# Shaping a minibinder against an Aha1-like domain

A leucine projects from a helix of the target, an Activator of Hsp90 ATPase homologue 1/2-like C-terminal domain-containing protein, and nonpolar side chains of a 70-residue minibinder gather around it. We follow this binder through a series of variants, each built on and compared with the best design so far, the current lead. All structures and binding effects described here are computed, and none has been measured.

Target sequence: MSPVLNPELDLSISRIIKAPRAVVWKAWTDPASFEQWWVPAPSRCKVLELDLRPGGALSTHFSETATSDFMPHMSACFLAVDKLERIVFSNAMVSGWRPADVSGMPLMTAIITLKDHPQGTDYSAHVMHKNQADRNMHHDLGFHDGWGSVTAQLAALAERRV

Starting binder sequence: MPSRSIDALERVVEFMERTGSAGEWIPPGLRKLVERLENDPEVRARMSEEDKERAERIAKFFRENYFAKR

Modelled complex:
Amino acid sequence: MSPVLNPELDLSISRIIKAPRAVVWKAWTDPASFEQWWVPAPSRCKVLELDLRPGGALSTHFSETATSDFMPHMSACFLAVDKLERIVFSNAMVSGWRPADVSGMPLMTAIITLKDHPQGTDYSAHVMHKNQADRNMHHDLGFHDGWGSVTAQLAALAERRV
Amino acid sequence: MPSRSIDALERVVEFMERTGSAGEWIPPGLRKLVERLENDPEVRARMSEEDKERAERIAKFFRENYFAKR
């Protein structure tokens, strides 16, 4: 069961991806595939760890442009990995359930859900924040544009592989 | 909502100045957001003169401390 979306604390985006859940899942869980969609072009993603199990690390670097140096980006812990159905991660923790050193950082928990749909996969991301200030900050920094762009990239990747 | 985006970016700048760290904070599309505030006529038409000055300070900060040099 996914939590009920609270508009004061949460942001969400969804998309019908014209590919089976297995194809979308592979694009999410294979590091080489993950690097192709996780950040908006022309930025590049480098996966350092993609350890898809509860307590495993989600750790990435990104480069802002095709020629920029890579710098740290996502540093998070998977909370749940339910094959073909759901991935949950949070930057409040890092590898091995260690609370993150997050002085001043906006914290989030993201719930990724894949459901069968007649045309492919009903894909959604539900992102939860600790308070309204963090939710509004994430929104105002361009959540819908950023997550929308990367979700479109995921969809394009998955759809090419059908 | 340019003023809300400016408020959010100022909080990012404040954290970066206070902590010396910005890794997980900076979304990969941040340059485009800053460039729209500086240059997009439709966005700038909705900004007060105070907001334009704030956006210029933000853009200067990110160029000097974060964005890749050209």

The leucine is target L141. In the starting model, binder helix 1 runs past it and the neighbouring target residues M137 and D140. The binder loop that follows lays W25 against target G104, M105, P106 and M137. Binder helix 2 meets target V39, P40, F62, E64 and H73, while helix 4 reaches target M71.

## The helices and the connecting loop

The first variant, P28A, replaces a proline in binder helix 2 that rests against target V39, P40, F62 and H73. The mutation is predicted to be tolerated, with no clear gain, so the starting design remains the lead. Alanine keeps only the contact with target P40, but the binder shifts, and its S21 and A22 form hydrogen bonds to the backbone of target P72. These may compensate for the lost packing.

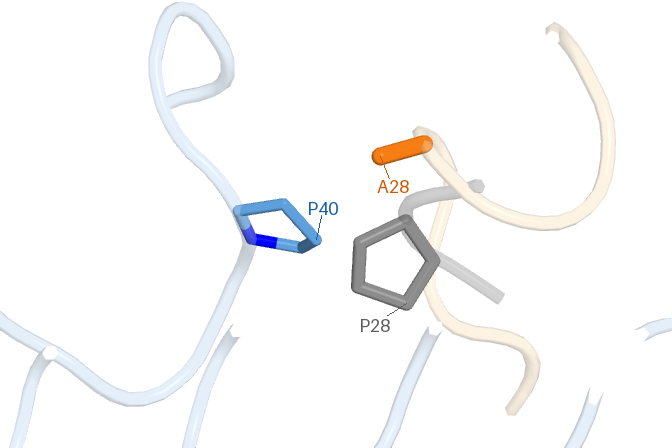
P28A near target P40, with the old binder overlaid on the new pose, the old side chain in gray, the new one in orange and the target's residues in blue. These views use one predicted model apiece and draw its polar contacts as dashes; a bond that most other predictions lack is treated as absent in the text.

A8F enlarges an alanine of binder helix 1 that touches target M137, D140 and L141. Predicted binding is essentially unchanged, and the mutation is set aside. The ring lies against target P106, M137 and L141 in a shifted pose. Helix 1 gains contacts with the target loop around G104 while giving up some at target D140, which suggests an even trade.

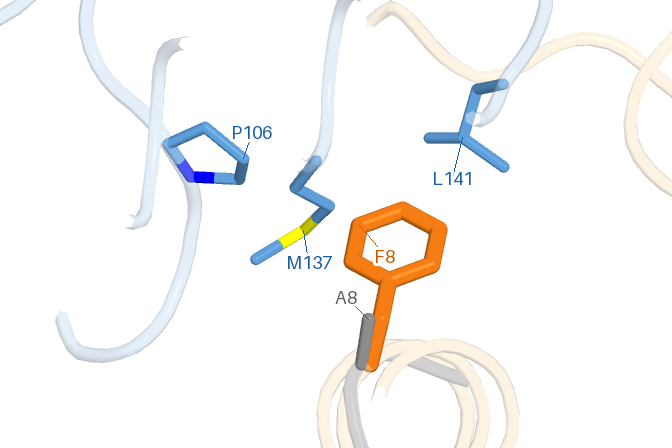
A8F with target P106, M137 and L141, the old binder superimposed on the new pose.

In binder helix 4, Y66F removes the hydroxyl from a tyrosine that leans on target M71. The modelled interface neither improves nor deteriorates appreciably, and the lead keeps its tyrosine. Phenylalanine touches both F62 and M71 of the target, although binder P28 loses some packing. The hydroxyl appears to contribute little.

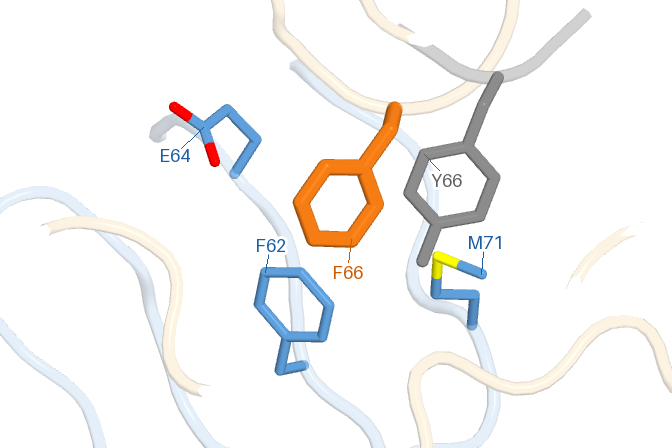
Y66F beside target F62, E64 and M71.

E24D shortens a glutamate in the binder loop that only grazes target H73 and M105. This mutation is predicted to be neutral and is not carried forward. Aspartate touches target S75, but exchanging one carboxylate for another probably alters too little to matter.

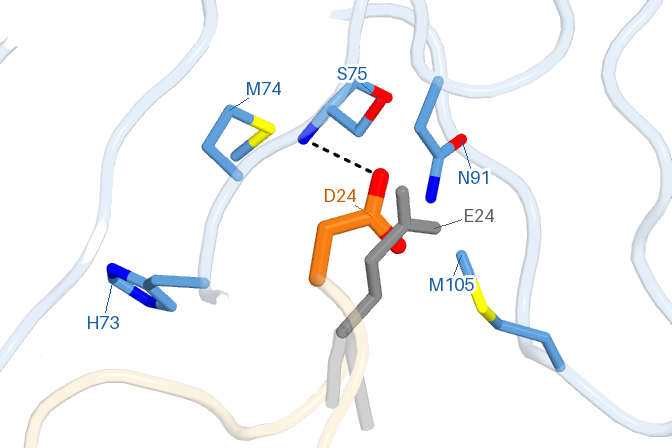
E24D among target H73, M74, S75, N91 and M105.

R11K exchanges one positive side chain for another in binder helix 1, where the arginine lies against target M137. The exchange is predicted to be tolerated, leaving the lead as it is. Lysine preserves that contact, plausibly because both residues offer methionine a long aliphatic stem.

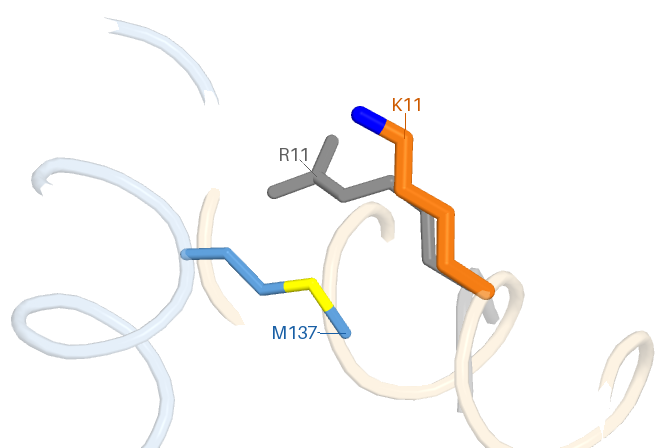
R11K next to target M137.

The variant R11I/L30R/Y66E alters binder helices 1, 2 and 4 together. In the lead, R11 touches target M137, L30 lies at the edge of contact with target L141, and Y66 touches target M71. The combination is predicted to be severely damaging and is discarded. No reliable bound arrangement emerges, so there are no new contacts to inspect. Placing charges near the target's leucine and methionine is a plausible cause, but the effects of the three mutations cannot be separated.

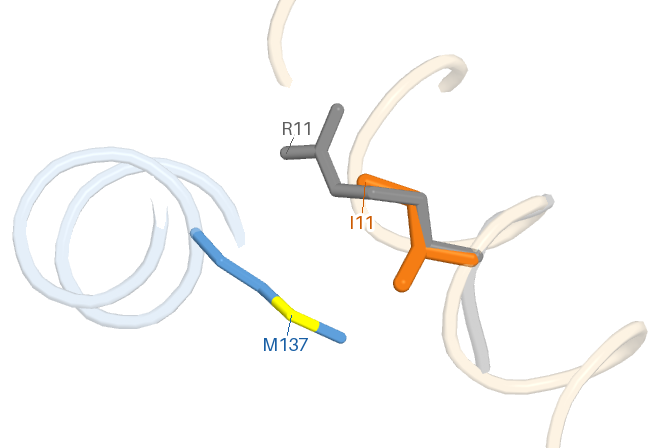
R11I near target M137, with the variant placed on the earlier design's pose.

E24F puts an aromatic ring in place of the binder loop glutamate that skims target H73 and M105. The modelled interface improves, and this variant becomes the current lead. Phenylalanine settles against target M74, M108 and H138, and binder A22 gains a backbone hydrogen bond with target P72, although helix 1 loses some contact with target D140. The likely explanation is that this methionine-rich pocket lets a nonpolar ring bury itself, whereas glutamate and aspartate are costly to remove from water.

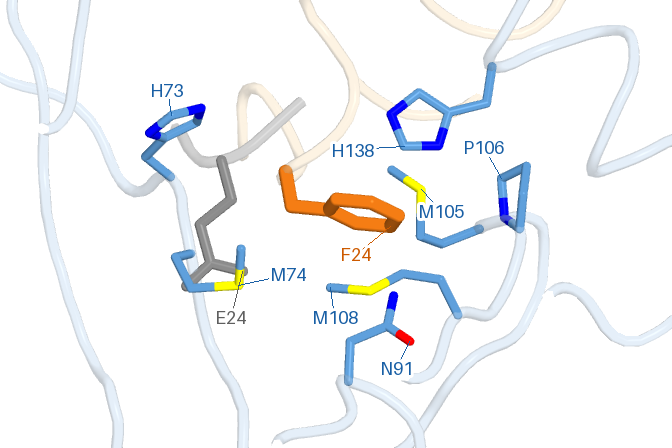
E24F with target M74, M105, P106, M108 and H138, the old binder overlaid on the new pose.

## Helix 2 and the neighbouring contacts

P28M introduces a long, flexible side chain where the binder's proline now touches only target P40. Predicted binding stays about level, so the proline remains. Methionine stretches to target G146 and W147, while binder I26 and P27 pick up target F62 and V39, respectively. The contacts alone do not explain why this extra packing brings no benefit.

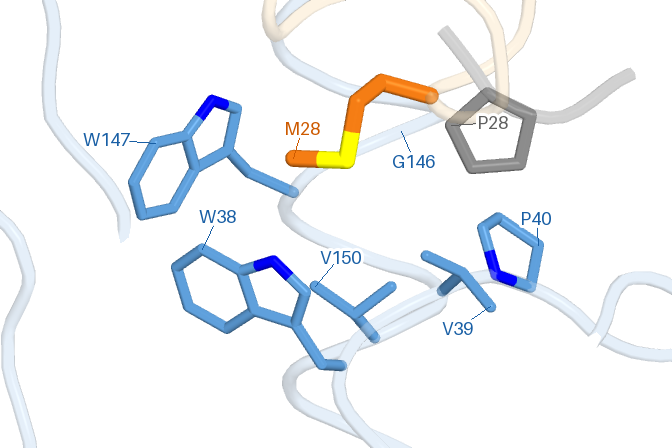
P28M with target V39, P40, G146 and W147.

A8M/S21Y/A22W enlarges three small binder residues. A8 touches target M137 and L141, and S21, in the loop, brushes target M71, P72 and H73. Its neighbour A22 fits against target F62 and M71 and shares a backbone hydrogen bond with target P72. The variant is predicted to impair binding greatly and is dropped. The model finds no convincing placement for it. Bulky rings at binder positions 21 and 22 may hold the two backbones apart, especially as position 8 accepted phenylalanine earlier, but no variant tests either ring alone.

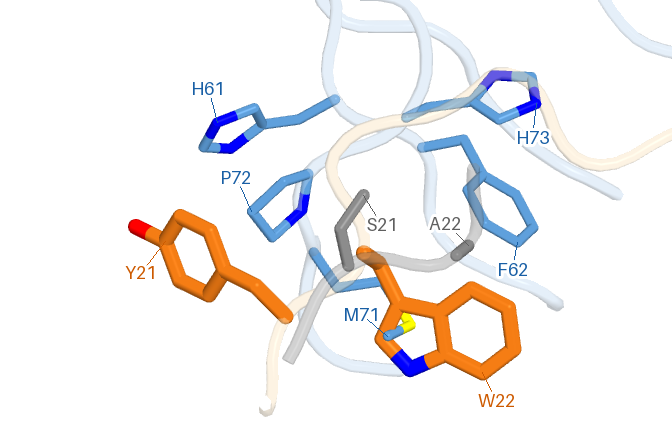
S21Y/A22W near target F62, M71, P72 and H73, with the variant placed on the earlier design's pose.

With R11F, the binder arginine lying on target M137 gives way to an uncharged ring. The mutation is predicted to be tolerated but does not displace the lead. Phenylalanine retains the methionine contact and adds target P106. Apparently neither a positive charge nor more nonpolar surface is decisive here.

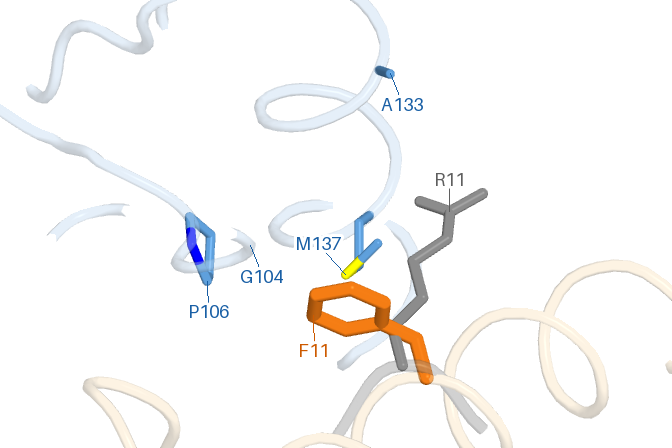
R11F beside target G104, P106, A133 and M137.

P28Q places a polar amide at the helix 2 position where the binder's proline rests on target P40. It is predicted to improve binding, and the current lead now carries E24F/P28Q. Glutamine forms a hydrogen bond to target S43. Elsewhere, binder R18 reaches target S103, while some packing is lost, including that of binder V12 on target L141. Since alanine and methionine gave no advantage over proline, the benefit probably comes from supplying a polar partner for the serine.

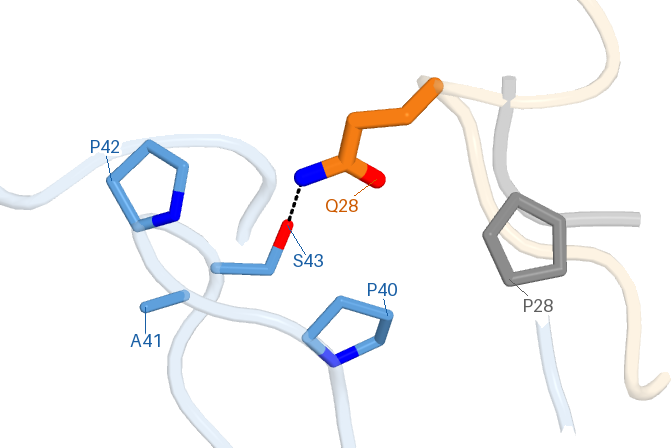
P28Q with target P40, A41, P42 and S43, the old binder superimposed on the new pose.

One position earlier, P27F replaces a binder proline that sits against target F62 and E64. The modelled interface deteriorates, and the proline is kept. Of those two partners, phenylalanine retains only F62. Some packing appears elsewhere, but binder Q28 loses its hydrogen bond to target S43, and the backbone of binder F24 loses one to target H73. Proline suits the start of a helix, and its rigidity may hold these neighbours in position.

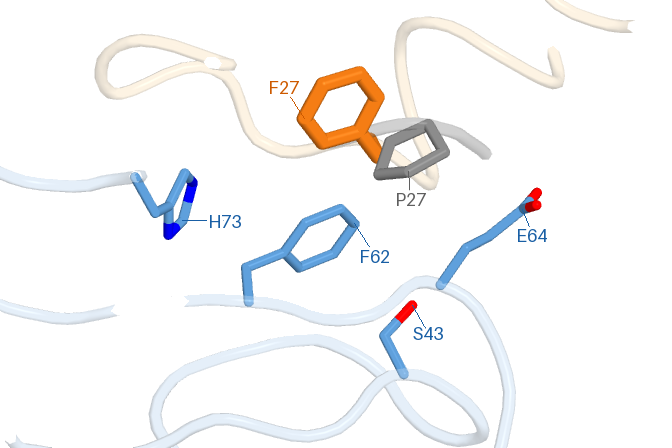
P27F among target S43, F62, E64 and H73.

## The flanking helices

F15Y/E56A/Y66L combines mutations in binder helices 1 and 4. F15 lies on target V102, G104 and M105, E56 has no persistent contact with the target, and Y66 touches target F62 and M71. Together they are predicted to be advantageous, and all three enter the current lead. Binder Y15 touches target M105, L66 keeps the partners of the tyrosine it replaces, and A56 still makes no lasting contact. These contacts do not account for the gain, and no single mutation can be credited with it.

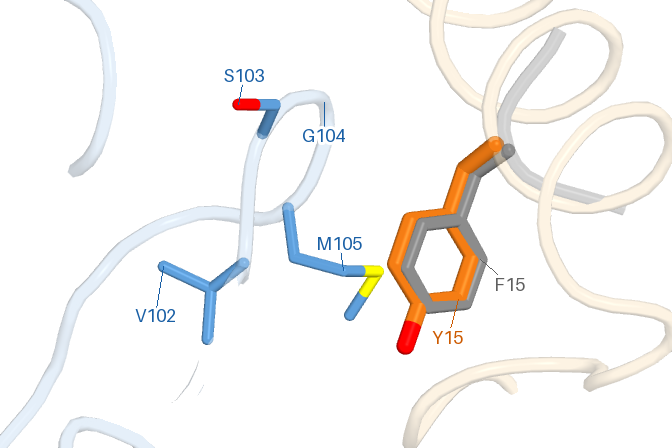
F15Y alongside target V102, S103, G104 and M105.

L9V shortens a leucine in binder helix 1 that meets target L141. The mutation is predicted to impair binding, so the lead retains leucine. Valine scarcely reaches L141, and the salt bridges from binder R11 to target D134 and from binder R18 to target D101 disappear. Binder V12 moves into contact with L141, but this seems a poor substitute for the reach of leucine at position 9.

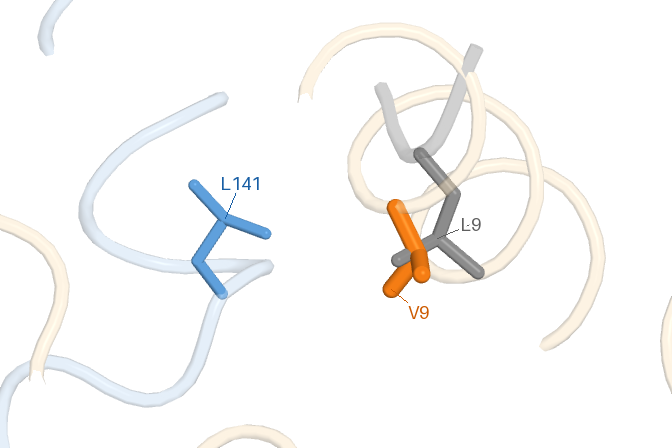
L9V opposite target L141.

## The central binder loop and the adjacent helix

F24Y adds a hydroxyl to the binder ring now surrounded by target M74, M105, P106, M108 and H138, at a residue whose backbone bonds to target H73. The addition is predicted to be damaging and is not adopted. Tyrosine keeps all these contacts and even forms a hydrogen bond to the backbone of target P106, while binder S21 loses its packing against target P72. The new bond may fail to repay the cost of stripping water from the hydroxyl and fitting it into the pocket.

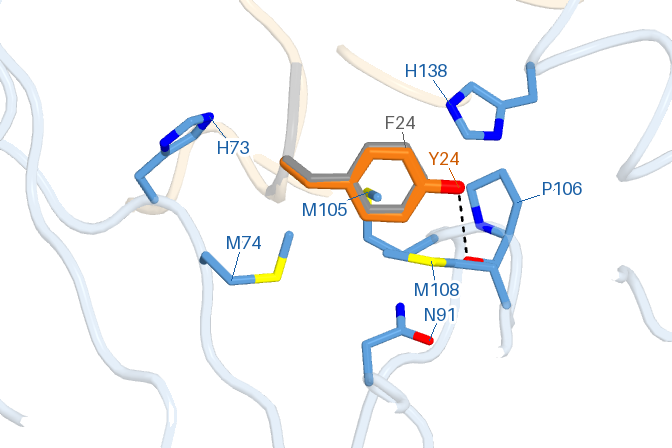
F24Y among target H73, M74, M105, P106, M108 and H138.

F24E restores the original glutamate in place of the same ring, with its methionine, proline and histidine partners. The modelled interface deteriorates sharply, and phenylalanine stays. Glutamate preserves the backbone bond to target H73 and the contact with M74, and it gains a hydrogen bond to target N91. However, it leaves target M105, P106, M108 and H138, and binder W25 also loses H138. Taken together, the variants at position 24 suggest that nonpolar burial is worth more there than an added hydrogen bond.

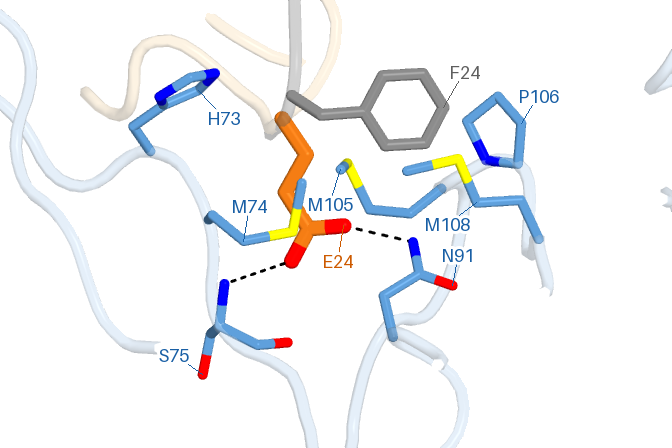
F24E with target H73, M74, N91, M105 and M108.

I26F exchanges a branched side chain for an aromatic one in the binder loop, where isoleucine touches target V39 and P40. Binding is predicted to improve, and the variant becomes the current lead. Phenylalanine keeps both partners and extends to target H73, G146 and V150. Glycine has no side chain, so G146 probably leaves room for a flat ring to lie close to the target helix. The broader packing appears to outweigh the loss of the backbone bond from binder F24 to target H73 and of packing between binder A68 and target E64.

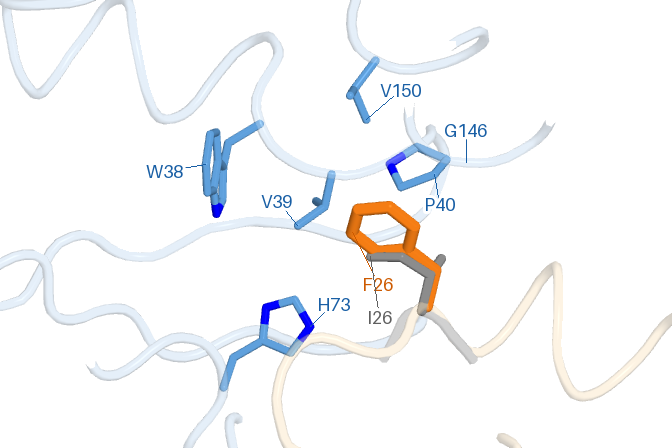
I26F with target V39, P40, H73, G146 and V150.

R11Q neutralizes the binder arginine, which in this lead both touches target M137 and forms a salt bridge with target D134. The mutation is predicted to be tolerated without advantage, and the lead stands. Glutamine keeps the methionine contact but gives up the salt bridge, suggesting that the charge pair adds little, as is common for pairs exposed to water.

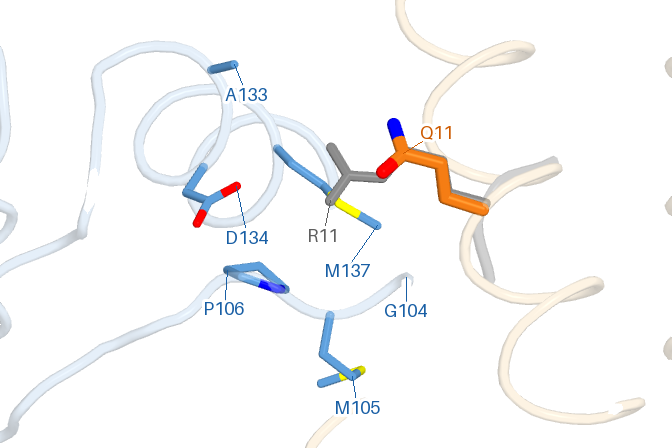
R11Q near target P106, A133, D134 and M137.

## The assembled interface

The best design overall carries F15Y/E24F/I26F/P28Q/E56A/Y66L. It is predicted to bind far better than the starting design, and its interface is modelled with confidence.

Final binder sequence: MPSRSIDALERVVEYMERTGSAGFWFPQGLRKLVERLENDPEVRARMSEEDKERAARIAKFFRENLFAKR

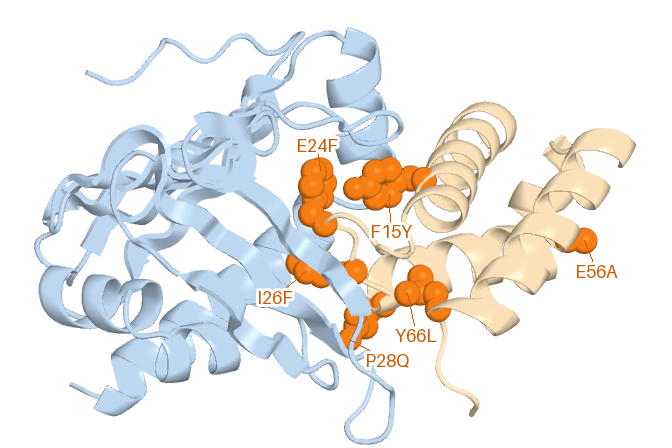
The final complex, with the target in pale blue, the binder in pale orange and the side chains that differ from the start as orange spheres.

The predictions favor a binder whose central loop presents aromatic side chains to the target's nonpolar surfaces. Phenylalanine at binder position 24 suits the pocket formed by target M74, M105, P106, M108 and H138, and another at position 26 spans target V39, P40, H73, G146 and V150. Between them, binder W25 covers target M105, P106, M137, H138 and L141, although no variant tests it.

Around this core, the models favor proline at binder position 27, glutamine at 28 to bond with target S43, and leucine at 9 to reach target L141. Binder position 11 accepts varied side chains that maintain contact with target M137, and position 66 accommodates an aromatic residue or leucine near target F62 and M71.

The predictions argue against a hydroxyl or a negative charge at binder position 24, shortening position 9 to valine, and a bulky ring at 27. With less certainty, because the evidence comes from combined mutations, they also favor leaving binder positions 30 and 66 uncharged and keeping 21 and 22 small, so that the loop can pair with the backbone of target P72.